The target is an Rrf2 family transcriptional regulator from Paraburkholderia: MRLTGFTKYGLLVLVYATVHRDELLTVNQISAAFGISRNHLTKIVHTLGRAGYLSTSRGRAGGLRLGRPAVLITVGEVVRTMEQDFDKAERFDTEHSTSATTAACGLRSTFWAATRAYFDVLDRCTLADLASDHGELTHLLIGRSVDHPPMRQSSS

The starting binder is a nanobody: QVQLQESGGGLVQAGGSLRLSCAASGTTSSSITAGWYRQAPGKQREWVAGILREGIIEYADFVKGRFTISRDNAKNTVFLQMNSLKPEDTAVYYCNRQFSDNPFSPSPWGKGTQVTVSS

This is the structural model for those sequences.
């Protein structure tokens, strides 16, 4: 199973907003944190805003926050929302002329079960789980996303 | 595919109560998450309340103490009990629920039910 870059950065934006839940975030901050263009990030933020995962405000003083509590956002829900053509990319489904065979039915059934197991894992993982269990990782993500004055790295 | 049907909206006097229901068809599984949202005329849709399969419940600050979300897994139905209603609660109320039985399908939305609170 391979996620698009659009979905991967969408998840990272949501994790970043979860970690920074007490702040009003800007597109510039997030663009700098992940090294992605502002144009691409704007499209990601727009999609997440329409889906209700982000609350956005407009203008130069505008910003971003989570649009609902992180504990109620599963990774699986976000993936399903952002990968809207995911079902059209069914593995071993030949779109044009494949007649059903025992081998083709067996492979399709096996990969459907694998996909279900994939989402079973993601559906049990919330954004709150990612933030609350990874305090040290959260620190590293924030520290890696900006240029800092010279500082010693041996302590982190 | 999974379809959601909201019901229980209507006109009620301020201080009154309504109970909204969100029934699912096209699935036998329970939802992983369920949420209620509302949209007043000229405003963005806003989250009201949510429930996770594990029983975690959250409310928006503007409804805490007045609204209660619950579910009946046997009927595959999610409820929103709305007490002490105010004219500000007037909106179309929507349900959104995440299901696991089709791993490819996004969480469906219902068509909404109108709640009108008169002063």
């Amino acid at each position: 199973m391979r996620l698009t870059g659009f979905t991967k950065y969408g998840l990272l934006v949501l994790v970043y907003a979860t970690v920074h839940r007490d702040e009003l975030l800007t597109v510039n901050q997030i663009s700098a944190a992940f090294g992605i263009s502002r144009n691409h990030l704007t499209k990601i933020v727009h999609t997440l805003g329409r889906a209700g995962y982000l609350s956005t405000s407009r203008g130069r003083a505008g910003g971003l926050r989570l649009g609902r509590p992180a504990v109620l956002i599963t990774v699986g829900e976000v993936v399903r929302t952002m990968e809207q053509d995911f079902d059209k990319a069914e593995r071993f489904d030949t779109e044009h002329s494949t007649s059903a065979t025992t081998a083709a039915c067996g492979l399709r059934s096996t990969f459907w079960a694998a996909t279900r197991a994939y989402f079973d894992v993601l559906d049990r993982c919330t954004l709150a789980d990612l933030a609350s269990d990874h305090g040290e990782l959260t620190h590293l993500l924030i520290g890696r996303s900006v240029d800092h004055p010279p500082m010693r790295q041996s302590s982190s | 595919q999974v379809q959601l049907q909201e019901s229980g909206g209507g006109l009620v006097q301020a201080g009154g109560s309504l109970r909204l229901s969100c029934a699912a068809s096209g699935t036998t599984s329970s939802s992983i998450t369920a949420g209620w949202y509302r949209q007043a005329p000229g405003k963005q849709r806003e989250w009201v309340a949510g429930i996770l399969r594990e029983g975690i419940i959250e409310y928006a600050d503007f409804v805490k103490g007045r609204f209660t979300i619950s579910r009946d897994n046997a009927k595959n139905t999610v409820f929103l009990q709305m007490n002490s209603l105010k004219p500000e609660d007037t909106a179309v109320y929507y349900c959104n629920r995440q299901f696991s039985d089709n791993p490819f399908s996004p969480s469906p939305w219902g068509k909404g039910t109108q709640v009108t609170v008169s002063s």

The site is largely helical, with a loop carrying the target's Arg68, Pro69, Val71 and Leu72. The binder's framework and CDR2 rest against this loop, while its CDR3 reaches across to the target's Glu77, Arg80, Arg116 and Asp123. Numbering runs sequentially along each chain and follows no antibody scheme.

Every structure here is a prediction, and every binding outcome is inferred from those structures without measurement. Each variant is built on the best design so far, called the template, and compared with it.

## Leu52 to Phe

The binder's Leu52, in CDR2, only grazes the target's Val71 and Leu72. What does a phenylalanine do here?

Computed binding goes down sharply, and the variant cannot be placed reliably on the target. The rigid ring may need more room than this loop allows.

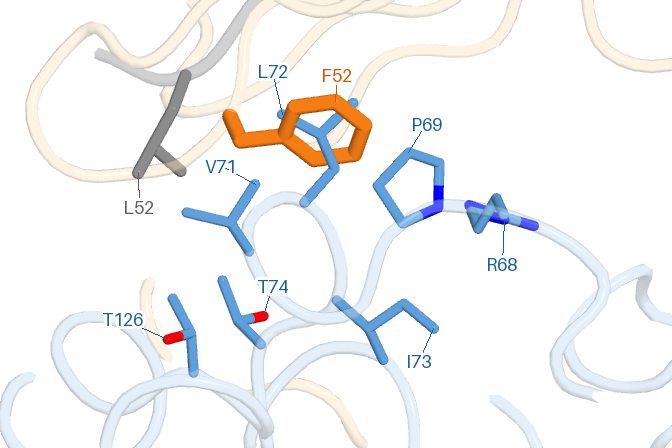
Leu52 to Phe, laid onto the template's pose, with the old side chain gray, the new one orange, and target residues including Val71 and Leu72 blue. Here and below, any dashes link polar atoms that lie close in one sampled model; only those that persist from model to model count as bonds in the text.

## Ile56 to Phe

Farther along CDR2, Ile56 rests against the target's Val71. Can phenylalanine do the same job?

No dependable pose emerges, and computed binding goes far down. Both residues are hydrophobic, so size or shape is the likelier trouble.

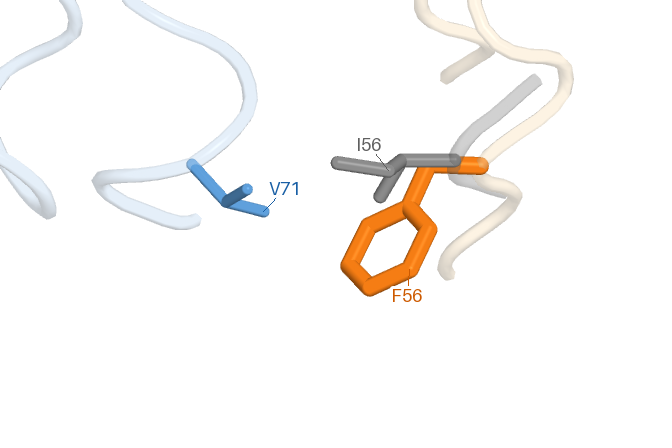
Ile56 to Phe, beside the target's Val71.

## Ser105 to Gly

In CDR3, Ser105 brushes the target's Arg80. What happens when glycine removes its side chain?

Computed binding goes up, and this variant becomes the template. Gly105 forms a hydrogen bond with Arg80, backbone to backbone, perhaps because glycine lets the loop bend closer. Elsewhere the binder's Thr33 gains a hydrogen bond to the target's Glu77, while the binder's Gln98 loses its bonds to Thr74 and Asp123.

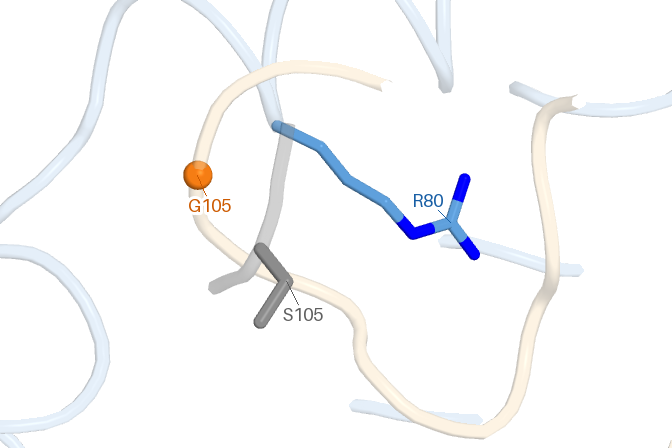
Ser105 to Gly near the target's Arg80, with the earlier binder laid onto the variant's pose.

## Asn96 to Arg

Asn96, at the base of CDR3, lies just within reach of the target's Arg68. How does an arginine fare there?

Computed binding holds about level, so Asn96 stays. Arg96 hydrogen-bonds to the backbone of the target's Ala51, but Gly105 loses its bond to Arg80. The gains and losses may cancel.

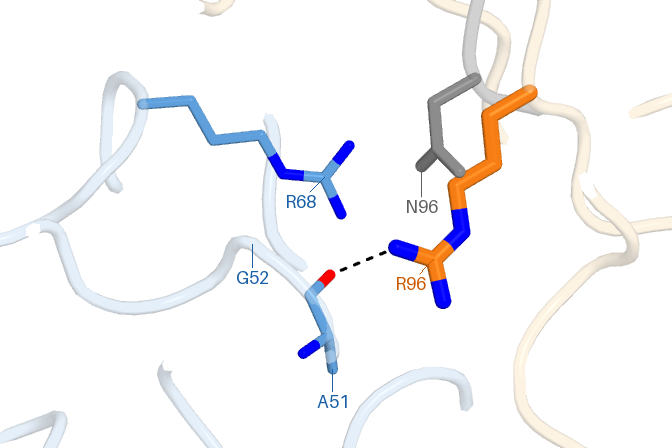
Asn96 to Arg, with the target's Ala51, Gly52 and Arg68.

## Ile56 to Leu

The binder's Ile56 leans on the target's Val71. Does it matter if the same atoms are rearranged into leucine?

It does: computed binding goes down. Leu56 still meets Val71, so the contacts offer no clear explanation. Taken with the phenylalanine result, this suggests a preference for isoleucine's particular shape.

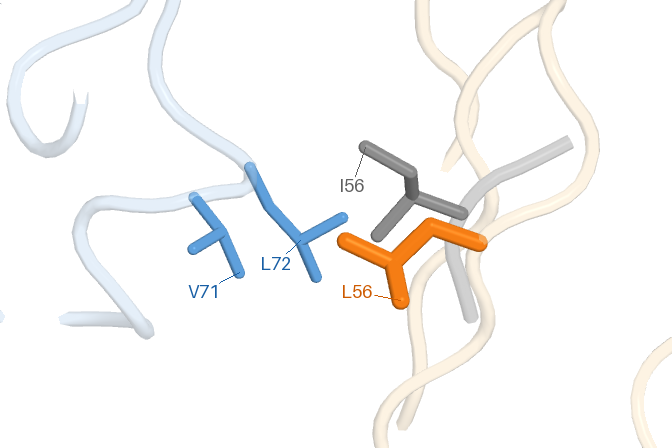
Ile56 to Leu, beside the target's Val71 and Leu72.

## Gly50 to Asn

Gly50 in CDR2 makes faint contact with the target's Leu72. What comes of giving it asparagine's polar side chain?

Computed binding goes down steeply, leaving no trustworthy pose to inspect. There may be little space for a side chain where the binder meets this loop.

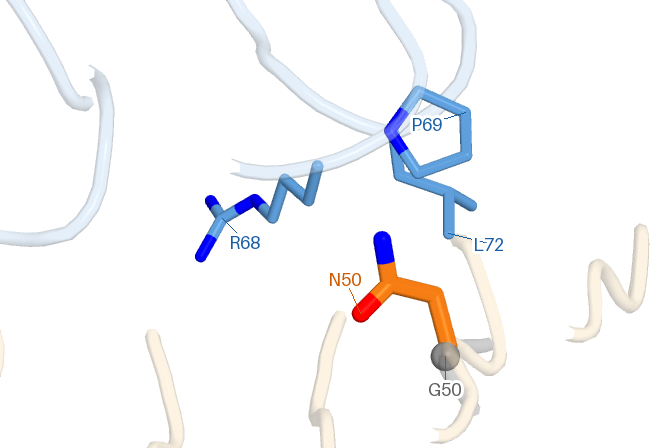
Gly50 to Asn, laid onto the template's pose, with the target's Arg68, Pro69 and Leu72.

## Glu54 to Met

Glu54, also in CDR2, skims the target's Arg124. What if uncharged methionine takes its place?

Computed binding goes down a long way. Met54 finds no lasting contact, and the binder's Glu58 comes away from the target's Pro69. The acid may have supplied an attraction to Arg124, since opposite charges need not touch to interact.

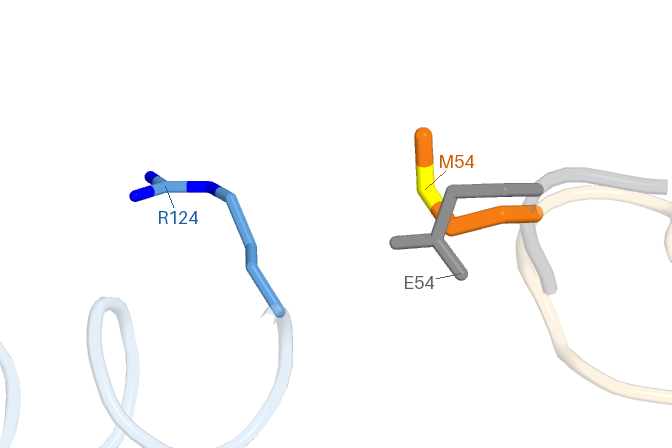
Glu54 to Met, near the target's Arg124.

## Ser100 to Arg

Ser100 in CDR3 lightly touches the target's Arg80 and Asp123. How does a long, positive arginine suit this mix of charges?

Computed binding goes up, and Arg100 joins the template. It forms a salt bridge with the target's Asp120 and lies against Arg116 despite their like charges, while its backbone hydrogen-bonds to Arg80. The binder's Phe104 also gains contact with the target's Glu83. The benefit could come from the side chain or from a resettling of the loop.

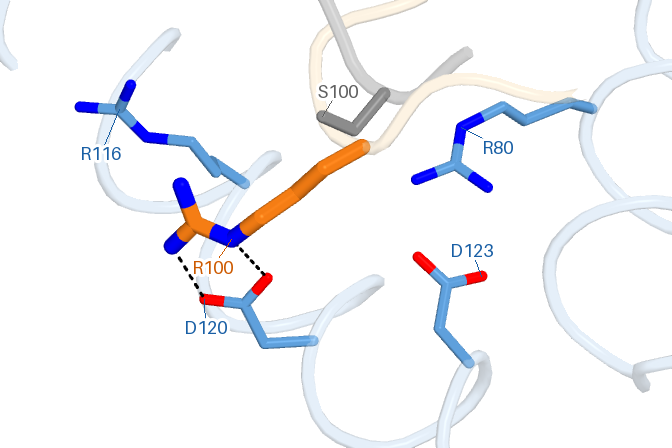
Ser100 to Arg, among the target's Arg80, Arg116, Asp120 and Asp123.

## Asn102 to Leu

Asn102 in CDR3 has only a glancing contact with the target's Arg80. What does a hydrophobic leucine make of that spot?

Computed binding is essentially unchanged, and the template keeps asparagine. Leu102 touches Arg80 just as lightly, so it probably buries little new surface.

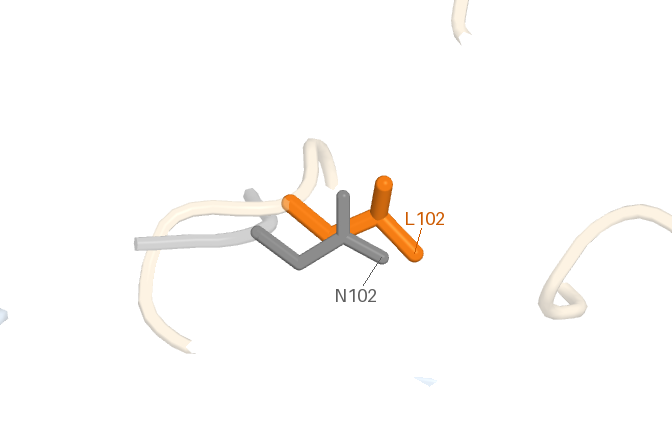
Asn102 to Leu, with no target residue near enough to be drawn.

## Thr33 to Asp

In CDR1, Thr33 hydrogen-bonds to the target's Glu77. How does aspartate compare?

Computed binding goes down heavily, and no reliable pose is found. A likely cause is that a hydrogen-bond donor has given way to a negative charge facing another acid.

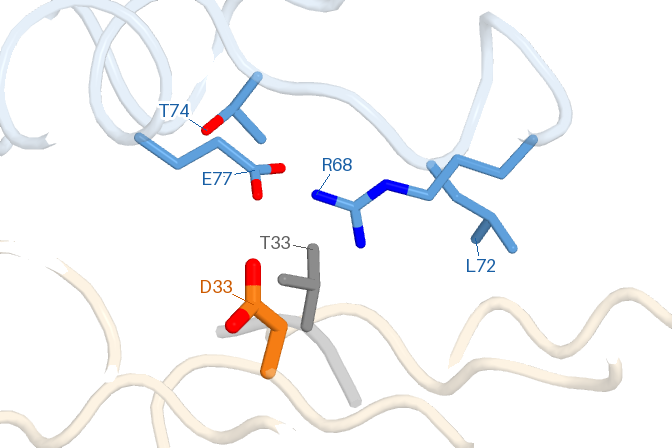
Thr33 to Asp, with the target's Arg68, Leu72, Thr74 and Glu77.

## Gly105 to Asn

The binder's Gly105 shares a backbone hydrogen bond with the target's Arg80. Can asparagine, also common in turns, stand in?

With asparagine, computed binding goes down. The bond disappears, Asn105 merely grazes the target's Arg80 and Asp87, and the binder's Arg100 and Phe104 also lose contacts with Arg80. Since serine trails glycine too, a side chain here seems to hinder the loop's approach.

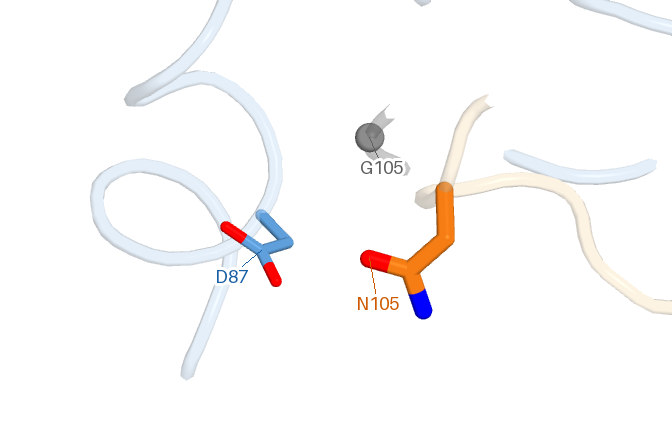
Gly105 to Asn near the target's Asp87, with the earlier binder laid onto the variant's pose.

## Gly50 to Val

The binder's Gly50 just reaches the target's Leu72. Would hydrophobic valine suit that neighbor?

Computed binding goes far down, with no convincing pose. Polar and nonpolar replacements have now fared alike, which points to a lack of room or a backbone shape that needs glycine.

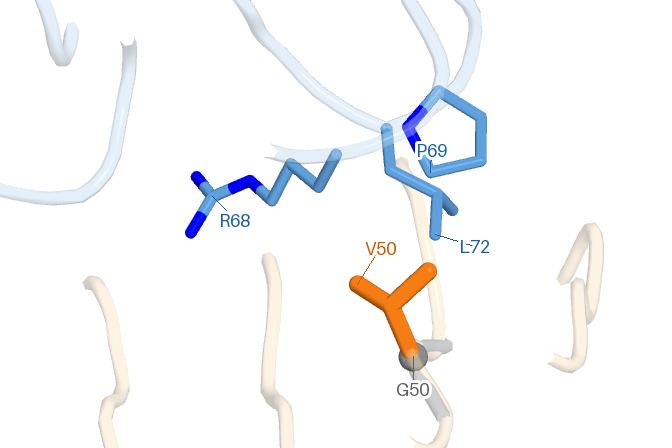
Gly50 to Val, laid onto the template's pose, with the target's Arg68, Pro69 and Leu72.

## Ser107 to Tyr

Ser107 in CDR3 has no consistent partner on the target. What does the longer reach of tyrosine bring?

Computed binding goes down. Tyr107 does settle against the target's Tyr53, but the binder's Phe104 loses its packing with Arg80 and Glu83. Fitting the new ring may shift the rest of the loop.

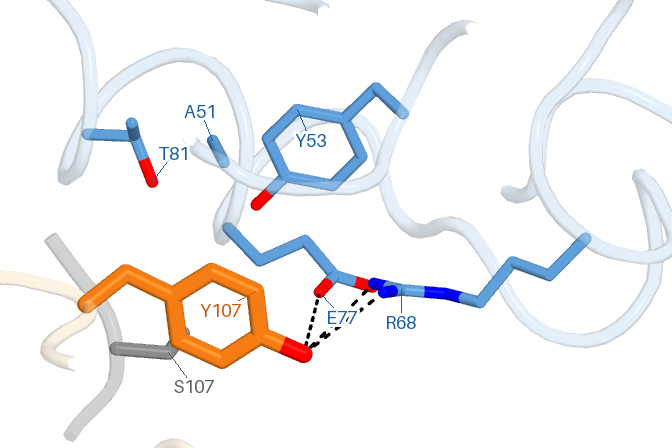
Ser107 to Tyr, with target residues including Tyr53, Glu77 and Thr81.

## Leu52 to Arg

The binder's Leu52 now sits loosely among the target's Val71, Leu72, Thr74 and Thr126. What about a flexible, charged arginine?

Computed binding goes down markedly. Arg52 hydrogen-bonds to the backbone of Val71, yet the binder's Gln44 and Arg100 lose their bonds to the target's Thr56 and Arg80, respectively. As with phenylalanine, a larger residue may disturb how the whole binder sits.

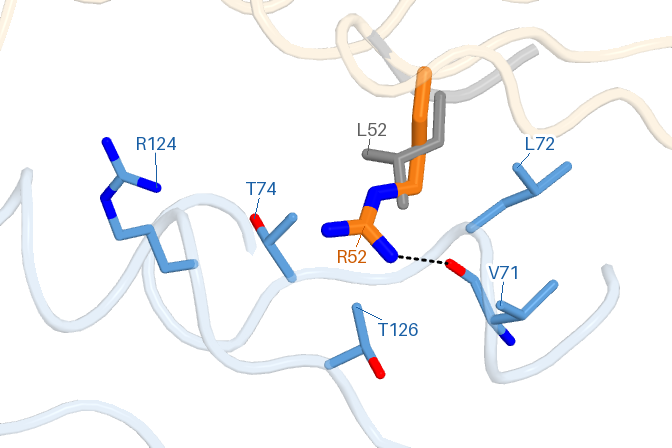
Leu52 to Arg, with target residues including Val71, Leu72, Thr74 and Thr126.

## Phe104 to Gly

Phe104 in CDR3 nestles against the target's Arg80, Glu83, Phe86, Asp87 and Phe119. What follows when it is cut back to glycine?

Computed binding stays about where it was, and the template retains Phe104. Gly104 only brushes the target, while the binder's Asn102 gains packing against Arg80. The contacts do not readily explain why losing the ring costs so little.

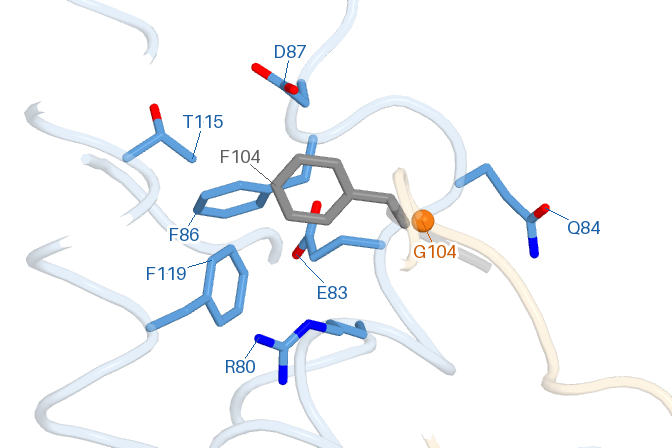
Phe104 to Gly, with target residues including Arg80, Glu83, Phe86 and Phe119.

## Thr33 to Arg and Pro103 to Glu

Thr33 in CDR1 hydrogen-bonds to the target's Glu77, while Pro103 in CDR3 now has no stable contact. What if the first becomes arginine and the second glutamate?

Computed binding goes up, and both changes enter the template. Arg33 makes a salt bridge with Glu77 and lies along the target's Leu72 and Arg68, despite the latter's positive charge. Glu103 only grazes Arg80, and the binder's Gln98 regains its hydrogen bonds to Thr74 and Asp123. The salt bridge plausibly helps, but neither change can be credited alone.

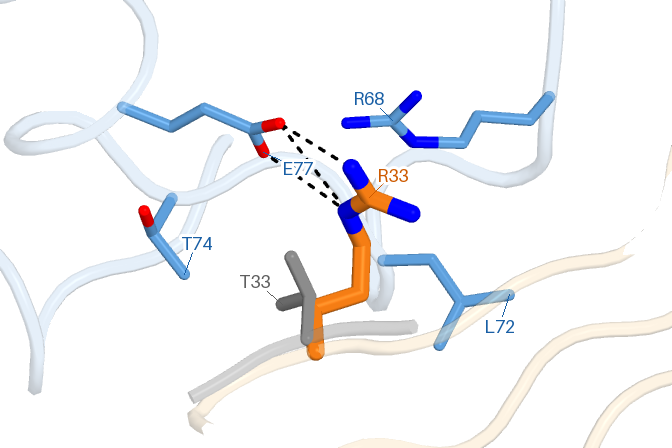
Thr33 to Arg, with the target's Arg68, Leu72, Thr74 and Glu77.

## Arg33 to Glu

The binder's Arg33 touches the target's Leu72, positive Arg68 and negative Glu77. What does reversing its charge with glutamate do?

Computed binding goes down sharply. Glu33 holds no steady contact, and the framework's Tyr37 and Arg45 lose hydrogen bonds to the target's backbone. Together with the aspartate result, this suggests that repulsion from Glu77 outweighs any attraction to Arg68.

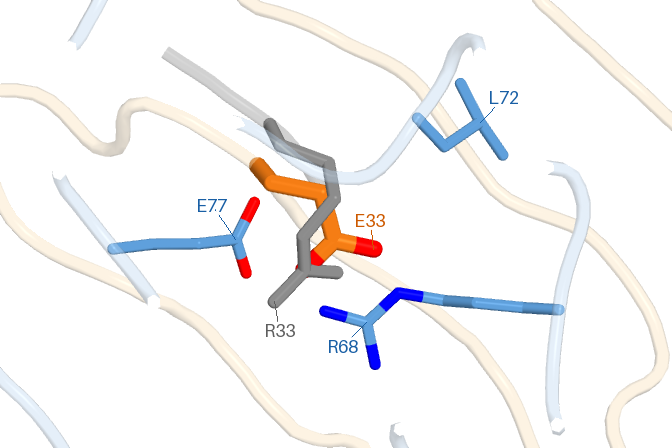
Arg33 to Glu, with the target's Arg68, Leu72 and Glu77.

## Arg100 to Ser

The binder's Arg100 pairs with the target's Asp120 and rests on Arg116. What happens if serine returns in this template?

Computed binding hardly moves, so Arg100 stays. Ser100 makes only light contact with the target's Arg80, Arg116 and Asp123. Arginine's earlier advantage apparently depends on its surroundings: in this template, it already lacks its backbone bond to Arg80.

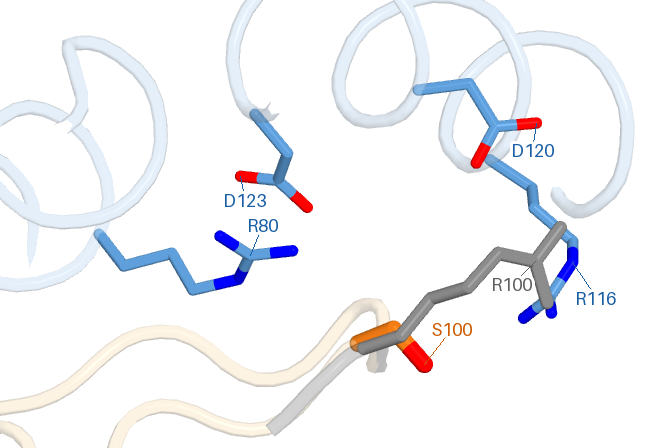
Arg100 to Ser, among the target's Arg80, Arg116, Asp120 and Asp123.

## What this target wants

The best design combines Ser105 to Gly, Ser100 to Arg, Thr33 to Arg and Pro103 to Glu, and its computed binding is far above that of the start.

Its sequence is: QVQLQESGGGLVQAGGSLRLSCAASGTTSSSIRAGWYRQAPGKQREWVAGILREGIIEYADFVKGRFTISRDNAKNTVFLQMNSLKPEDTAVYYCNRQFRDNEFGPSPWGKGTQVTVSS

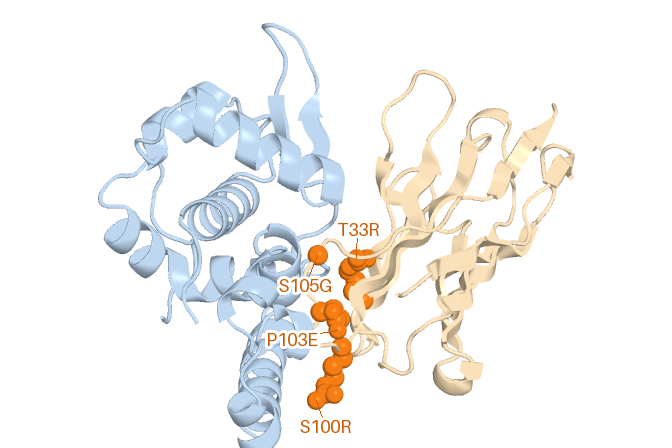
The whole final complex, with the target pale blue, the binder pale orange, and side chains that differ from the start as orange spheres.

The predictions favor a binder that fits closely around the target's loop from Arg68 to Leu72, held by the binder's Tyr37, Trp47, Ile56 and Glu58, with Gln44 and Arg45 bonding to target backbone nearby. CDR2 does best with glycine at 50, leucine at 52, glutamate at 54 and isoleucine at 56. Every replacement tried at those positions lowers computed binding, even where the original residue scarcely touches the target.

Against the target's helices, the predictions favor glycine at binder position 105, whose backbone meets Arg80, and arginine at 33, facing Glu77, though its gain is seen only together with Glu103. The binder's Gln98, Asp101, Asn102 and Ser107 add polar contacts in the final model. Its Arg100 and Phe104 look well engaged, yet each can be trimmed in at least one template with little computed effect.

What the predictions disfavor in the binder is an acid at 33, added bulk at 50 or 52, a reshaped side chain at 56, methionine in place of the acid at 54, a side chain at 105, and tyrosine at 107.